# Mutating a nanobody against a bis(5'-nucleosyl)-tetraphosphatase

The target is bis(5'-nucleosyl)-tetraphosphatase [asymmetrical] from Cuniculiplasma.

Target sequence: MVHESSSGIVIFRRMNEIQFLFLMKKDGNLDFPKGHIEKGENKTDAALRETLEETGIECKIIPGFEEKTDYYFYYDKNNIHKDLTLFLGEVEKNVKVKTSDEHEAYVWLNYDESLKFLKFDNQKNIITKAYNFIKEKLYVENN

Starting nanobody, numbered sequentially along the chain: DVQLVESGGGLVQPGGSLRLSCAASESILSLYNMAWYRQGPGEQRELVAVIYTDGSALYADSVKGRFTISRDNAKNMVYLLMSNLRPEDTAVYYCNRNKDSPWGQGTQVTVSS

Predicted complex (target, then binder):
């Protein structure tokens, strides 16, 4: 069993509605900005580093949101257990996104679009939790 | 070896419309998503729209409500209808499969008063 740990940030902005940032892979699948946690690195530092590397965004992690998911897959004759921890970050409406060479593109999606175009249930669950957190904990600030 | 040829670009005033075309040299059979990208002066190439094999379409936020991607599989064509054009839409526009494919020459769209 090979174990891999990753972290990232669910990035959102407030337009007429809440919008989430996704990165598009070459196969058209959407994903969060995320990457492997390096030796000696904690989860929040890895999430900030990977977000900057993949999107060019410097943002602050909002306290109180930390969502974990894990899954198993088979690759190169190994069973791999991968865990992912996602934090939450808010950015300004006019933030500039600059994708790395590893991603074809980025998109901003509202909640309903996120559920429609994300393929995997664990991604949809994370977005639902992030959306509810924003509405319940942060909505009053942006009245 | 599938070749994609973009056409339909040009000079247009703000508020105008253009229809871009993407012709495939071979049948682009149902297994590929198709996309339009653009690259403005000094900018990274960015996604404009994707049309998925199931017919659903995804748009960059900057073009939602103004652009429409469509395809005609019988003619091996993908289209981008652009309406209410703005100066910031000025770019070279590229058609590509949503998989590892070479980039074409693109078609220049210039929005200027």
């Amino acid at each position: 069993m090979v174990h891999e740990s990753s972290s990232g940030i669910v990035i959102f902005r407030r337009m007429n509605e809440i919008q989430f940032l996704f990165l598009m892979k070459k196969d058209g699948n959407l994903d969060f900005p995320k990457g492997h946690i390096e030796k000696g690195e904690n989860k929040t530092d890895a999430a900030l580093r990977e977000t900057l590397e993949e999107t060019g965004i410097e943002c602050k992690i909002i306290p109180g949101f930390e969502e974990k998911t894990d899954y198993y897959f088979y690759y190169d004759k190994n069973n791999i257990h991968k865990d992912l921890t996602l934090f939450l970050g808010e950015v300004e409406k006019n933030v500039k996104v600059k994708t790395s060479d590893e991603h074809e593109a980025y998109v901003w999606l509202n909640y309903d679009e996120s559920l429609k175009f994300l393929k995997f249930d664990n991604q949809k669950n994370i977005i639902t939790k992030a959306y509810n957190f924003i509405k319940e904990k942060l909505y009053v600030e942006n009245n | 070896d599938v070749q994609l040829v973009e056409s339909g670009g040009g000079l247009v005033q703000p508020g105008g419309s253009l229809r871009l075309s993407c012709a495939a040299s071979e049948s682009i059979l149902s297994l590929y998503n198709m996309a339009w990208y653009r690259q403005g002066p000094g900018e990274q190439r960015e996604l404009v729209a994707v049309i998925y094999t199931d017919g659903s379409a995804l748009y960059a936020d900057s073009v939602k409500g103004r652009f429409t991607i469509s395809r005609d599989n019988a003619k091996n064509m993908v289209y981008l209808l652009m309406s209410n054009l703005r100066p910031e839409d000025t770019a070279v526009y590229y058609c590509n499969r949503n998989k590892d494919s070479p980039w074409g020459q693109g078609t220049q769209v210039t929005v200027s008063s």

All structures and changes in binding described here are computed predictions, not measurements.

## 1. Position 52 to isoleucine

Isoleucine in place of Tyr52, in the binder's CDR2, scores far below the starting design. The tyrosine hydrogen-bonds to the backbone of target Gly28 and rests against target Phe117, whereas the variant cannot be placed reliably on the target. Isoleucine is shorter and has neither ring nor hydroxyl, so it probably cannot fill either role.

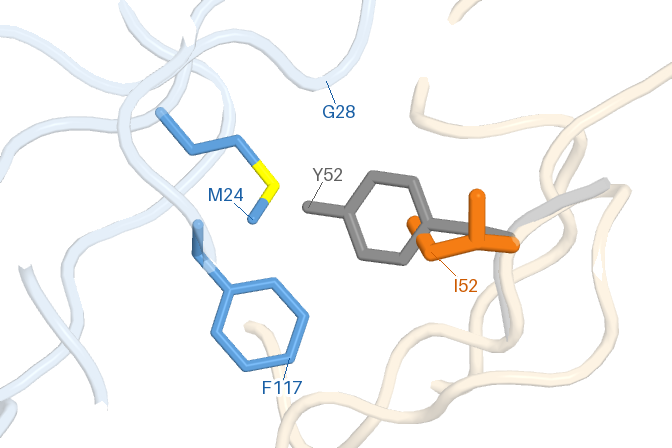
Isoleucine in place of Tyr52, overlaid on the earlier pose near target Met24, Gly28 and Phe117, with the old side chain gray, the new one orange and target residues blue. Dashes in these pictures mark polar contacts in a single prediction; the text goes by what most predictions agree on, which may be fewer bonds.

## 2. Position 58 to glutamine

Glutamine in place of Leu58, also in CDR2, is predicted to be strongly deleterious. The leucine lies against target Val107 and Phe117, and with glutamine the binding mode becomes uncertain. A polar amide is likely a poor match for this hydrophobic patch, which offers little to replace its hydrogen bonds with water.

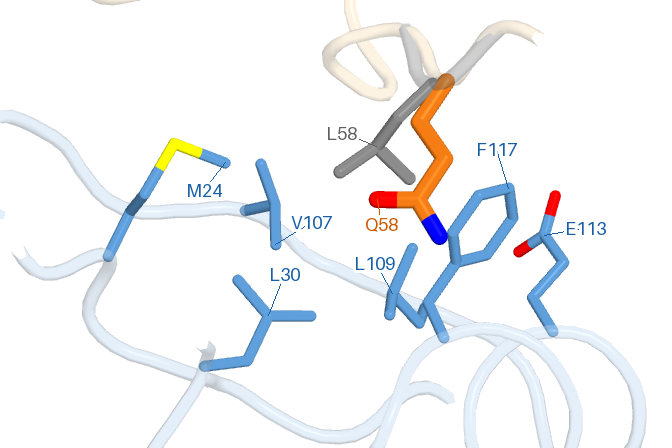
Glutamine in place of Leu58, overlaid on the earlier pose near target Leu30, Val107, Leu109 and Phe117.

## 3. Position 33 to tyrosine

With tyrosine in place of Asn33, in CDR1, the variant scores above the starting design and becomes the working design. The asparagine only grazes target Asp27 and Gly28. Tyrosine settles against both, reaches Met24 and hydrogen-bonds to the backbone of Lys26. Elsewhere, binder Lys99 gains a hydrogen bond to the backbone of target His103, lies against Glu104 and bonds to it through its own backbone. The ring seems to fill underused space, and the new CDR3 contacts may add to the benefit.

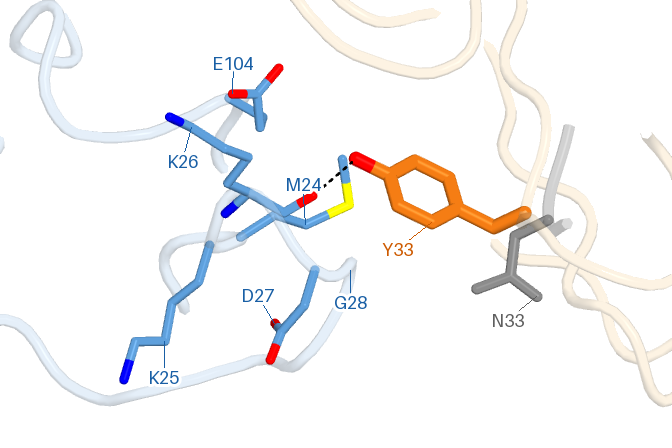
Tyrosine in place of Asn33, with target Met24, Lys26, Asp27, Gly28 and Glu104.

## 4. Position 52 to phenylalanine

Phenylalanine in place of Tyr52 scores below the working design. The ring still meets target Phe117, but both the hydrogen bond to the Gly28 backbone and the close fit against that residue disappear. Because the two side chains differ only by a hydroxyl, the result suggests that this group helps fasten CDR2 to the target loop.

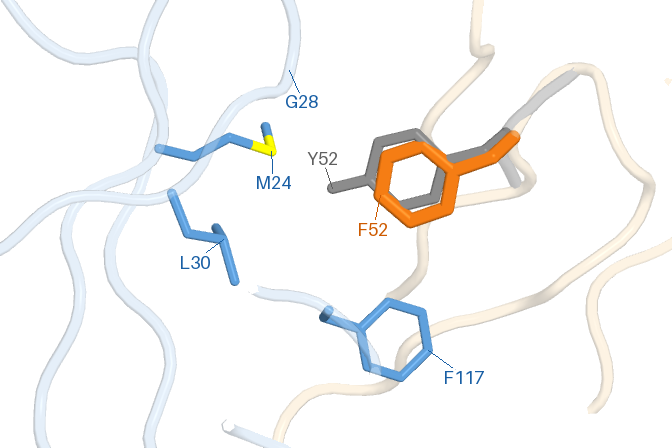
Phenylalanine in place of Tyr52, with target Met24, Gly28, Leu30 and Phe117.

## 5. Position 98 to tyrosine

In CDR3, tyrosine in place of Asn98 is predicted to be highly deleterious. The asparagine sits against target Lys26, while the variant has no dependable docked arrangement from which to read contacts. A large ring may simply need more room than this spot provides.

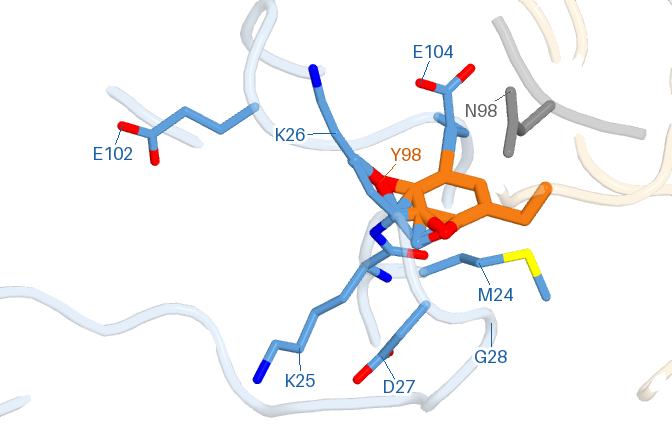
Tyrosine in place of Asn98, with target residues including Lys26, Asp27, Glu102 and Glu104.

## 6. Position 56 to tryptophan

The variant with tryptophan in place of Ser56, in CDR2, scores far below the working design. Serine just brushes target Phe117. Tryptophan leans on Lys116 instead, and binder Leu58 loses a contact it has with target Leu109 in the working design. Bulk here may disturb the seating of CDR2, costing more than the new contact returns.

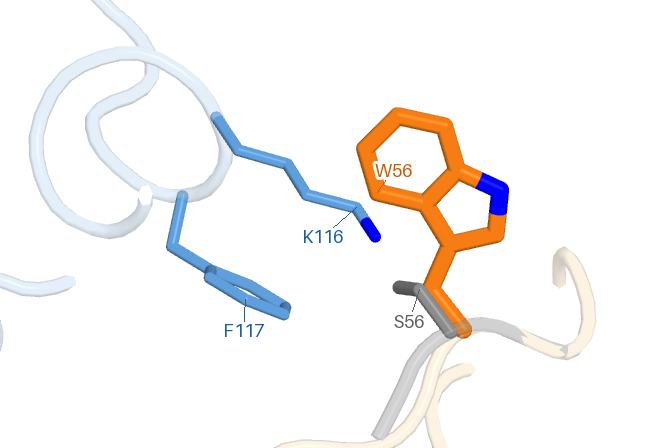
Tryptophan in place of Ser56, with target Lys116 and Phe117.

## 7. Position 58 to tryptophan

Tryptophan in place of Leu58 is predicted to be strongly deleterious. In the working design, the leucine nestles among target Leu30, Leu109 and Phe117, but the model cannot settle on a position for the variant. Tryptophan is largely hydrophobic, so the likely difficulty is fitting its broad, rigid rings into a space that suits leucine.

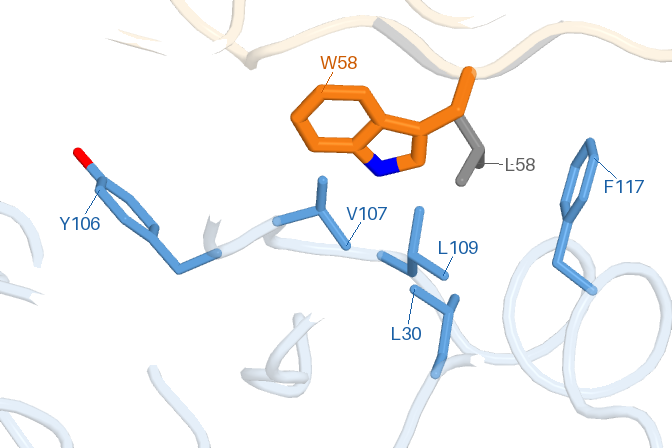
Tryptophan in place of Leu58, overlaid on the earlier pose near target Leu30, Tyr106, Val107, Leu109 and Phe117.

## 8. Position 52 to serine

Serine in place of Tyr52 scores far below the working design. The tyrosine's contacts with target Gly28 and Phe117 give way to an uncertain binding mode. Serine has a hydroxyl, but holds it much closer to the main chain. Together with isoleucine and phenylalanine, it suggests that this position needs both the ring and a hydroxyl at its tip.

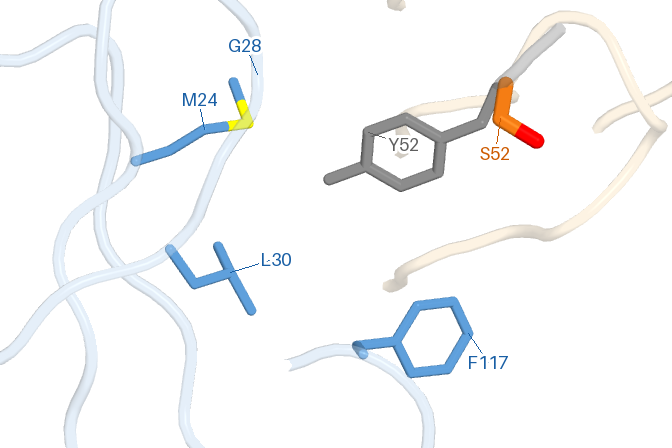
Serine in place of Tyr52, overlaid on the earlier pose near target Met24, Gly28, Leu30 and Phe117.

## 9. Position 58 to phenylalanine

A strongly deleterious effect is predicted for phenylalanine in place of Leu58. The leucine's fit against target Leu30, Leu109 and Phe117 is not replaced by any trustworthy arrangement. With glutamine apparently too polar and both aromatics apparently too large or flat, the patch seems to select for shape as well as hydrophobicity.

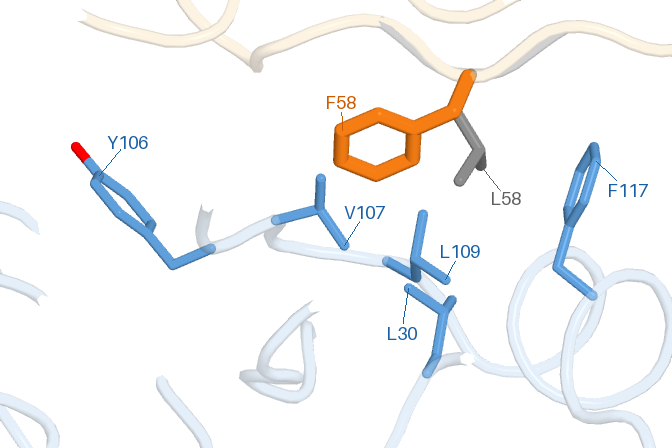
Phenylalanine in place of Leu58, overlaid on the earlier pose near target Leu30, Tyr106, Val107, Leu109 and Phe117.

## 10. Position 33 to tryptophan

Tryptophan in place of Tyr33 scores far below the working design. Like tyrosine, it lies against target Met24, Asp27 and Gly28 and hydrogen-bonds to the Lys26 backbone. It also reaches Glu104, while binder Asp100 stops resting against target Lys26. These small shifts do not explain so large a drop. The bigger ring may crowd the site, and an added contact is evidently no guarantee of better predicted binding.

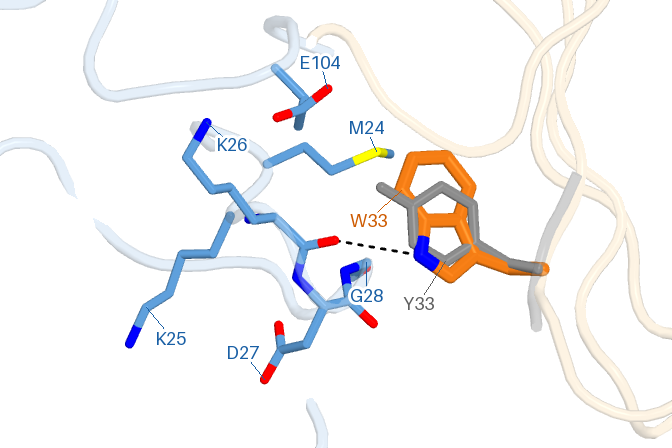
Tryptophan in place of Tyr33, with target Met24, Lys26, Asp27, Gly28 and Glu104.

## 11. Position 56 to tyrosine

Tyrosine in place of Ser56 is predicted to be highly deleterious. The serine's glancing touch on target Phe117 becomes a fuller contact, which looks favorable and leaves the result unexplained. Since tryptophan also fares poorly here, the position may favor a small residue, perhaps to preserve the shape of CDR2.

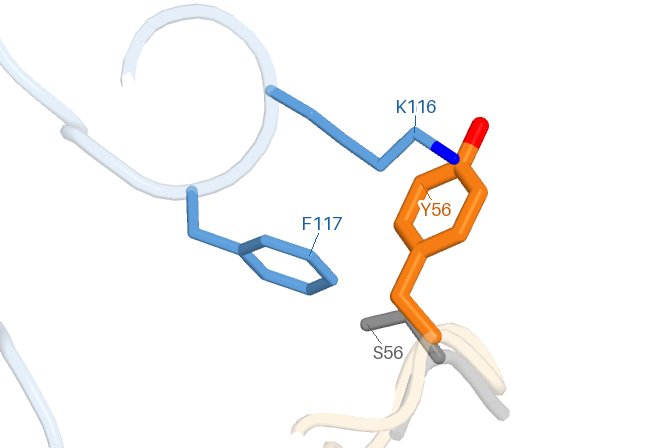
Tyrosine in place of Ser56, with target Lys116 and Phe117.

## 12. Position 98 to serine

Serine in place of Asn98 is predicted to be beneficial, and it joins Tyr33 in the working design. Where asparagine leans on target Lys26, serine hydrogen-bonds to Glu104. A short hydroxyl side chain is a good donor to a carboxylate and needs little room. There are apparent costs: binder Asp100 loses its snug fit against target Lys26 and sits near the similarly charged Glu104. The new bond and smaller size presumably outweigh them.

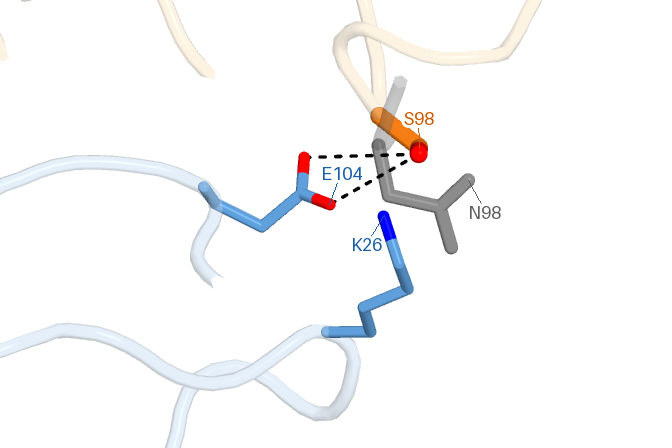
Serine in place of Asn98, with target Lys26 and Glu104.

## 13. Position 99 to histidine

With histidine in place of Lys99, in CDR3, the variant scores far below the working design. The lysine hydrogen-bonds to the backbones of target Ser100 and His103, runs along Asp101 and Glu104, and bonds to Glu104 through its own backbone. The variant's placement is unreliable. Histidine is shorter and mostly uncharged, so it probably lacks both the reach and the positive charge that suit this acidic stretch.

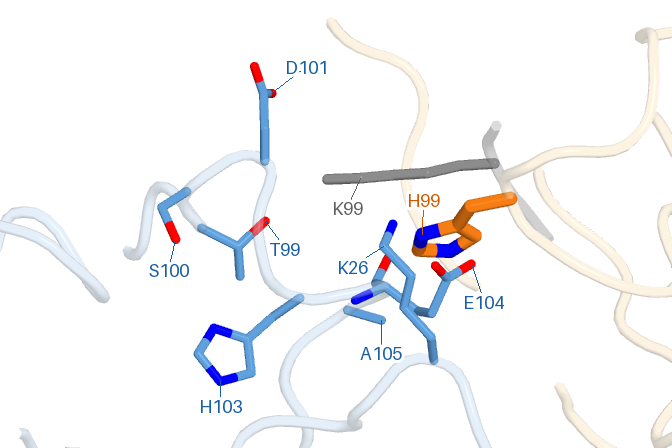
Histidine in place of Lys99, overlaid on the earlier pose near target Ser100, Asp101, His103 and Glu104.

## 14. Position 97 to threonine

Threonine in place of Arg97, at the base of CDR3, is predicted to be strongly deleterious. The arginine has no lasting contact with the target, yet the variant cannot be docked with confidence. Interface contacts do not account for this. Arg97 may support the loop conformation that presents binder Ser98 and Lys99.

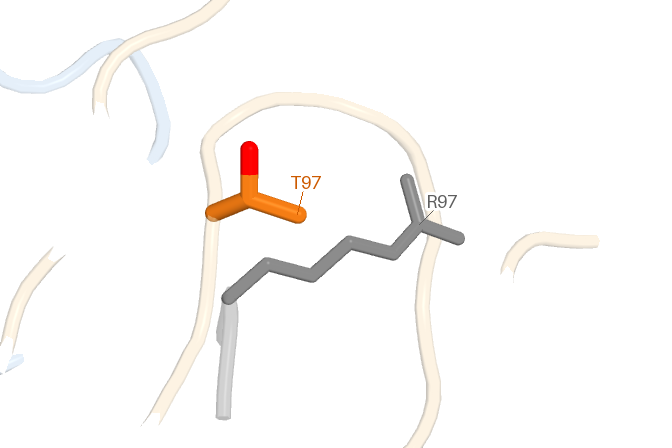
Threonine in place of Arg97, with no target residue close enough to be drawn.

## 15. Position 57 to threonine

The variant with threonine in place of Ala57, in CDR2, scores below the working design. Both residues only skim target Phe117, so the contacts offer no explanation. A branched side chain might unsettle the binder's backbone next to Leu58.

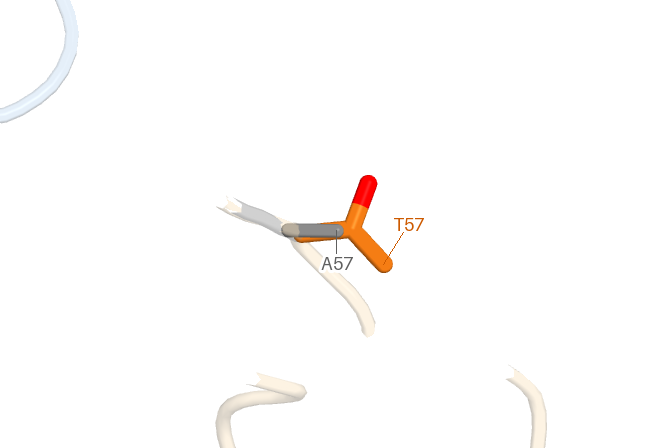
Threonine in place of Ala57, with no target residue near enough to be shown.

## 16. Position 98 to histidine

Histidine in place of Ser98 is predicted to be deleterious. It gives up the hydrogen bond to target Glu104 and rests against Lys26, as asparagine does. Binder Lys99 gains a hydrogen bond to the backbone of target Asp101, which apparently does not compensate. Asparagine, tyrosine and histidine all fare less well than serine, consistent with a preference for a small hydrogen-bond donor.

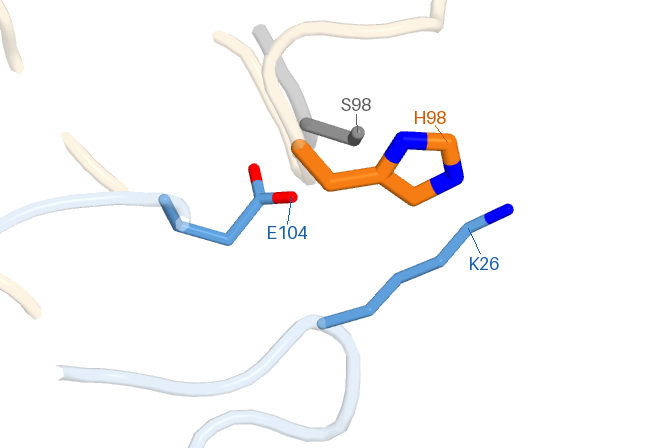
Histidine in place of Ser98, with target Lys26 and Glu104.

## What the predictions favor against this target

The best design carries tyrosine in place of Asn33 and serine in place of Asn98. It scores far above the starting design, and its interface is modelled with confidence.

Final sequence: DVQLVESGGGLVQPGGSLRLSCAASESILSLYYMAWYRQGPGEQRELVAVIYTDGSALYADSVKGRFTISRDNAKNMVYLLMSNLRPEDTAVYYCNRSKDSPWGQGTQVTVSS

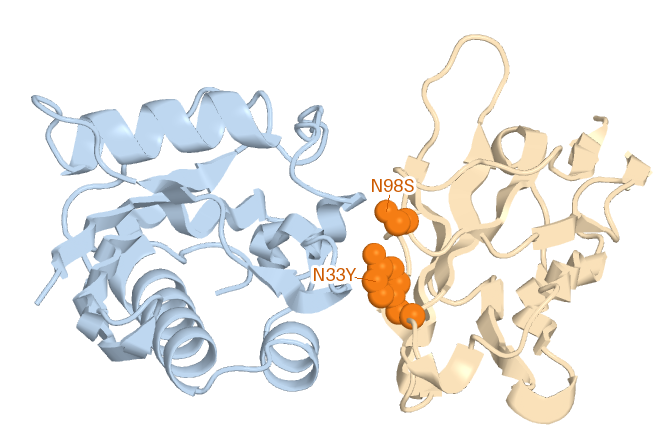
The final complex, with the target pale blue, the binder pale orange and the side chains of binder Tyr33 and Ser98 as orange spheres.

Around the target's Lys26–Gly28 loop, the predictions favor tyrosines at binder positions 33 and 52, each combining ring contact with a hydrogen bond to the target backbone. The hydrophobic patch of target Leu30, Leu109 and Phe117 is best served, among the residues tried, by leucine at binder position 58. Facing target Ser100–Glu104, CDR3 does best with a small donor at 98 and a long, positive lysine at 99.

Other contacts persist but are untested by mutation. Binder Val50 meets target Met24, and framework Leu47 meets target Ala105. Salt bridges join binder Asp61, Lys64 and Asp100 to target Arg13, Glu113 and Lys26, respectively.

The predictions argue against tryptophan at binder position 33, aromatic rings at 56, 58 and 98, a polar amide at 58, and losing the ring or hydroxyl at 52. They also favor keeping Ala57 and Arg97, although these scarcely engage the target. This surface appears to reward side chains of the right size with well-placed hydrogen bonds more than it rewards added bulk.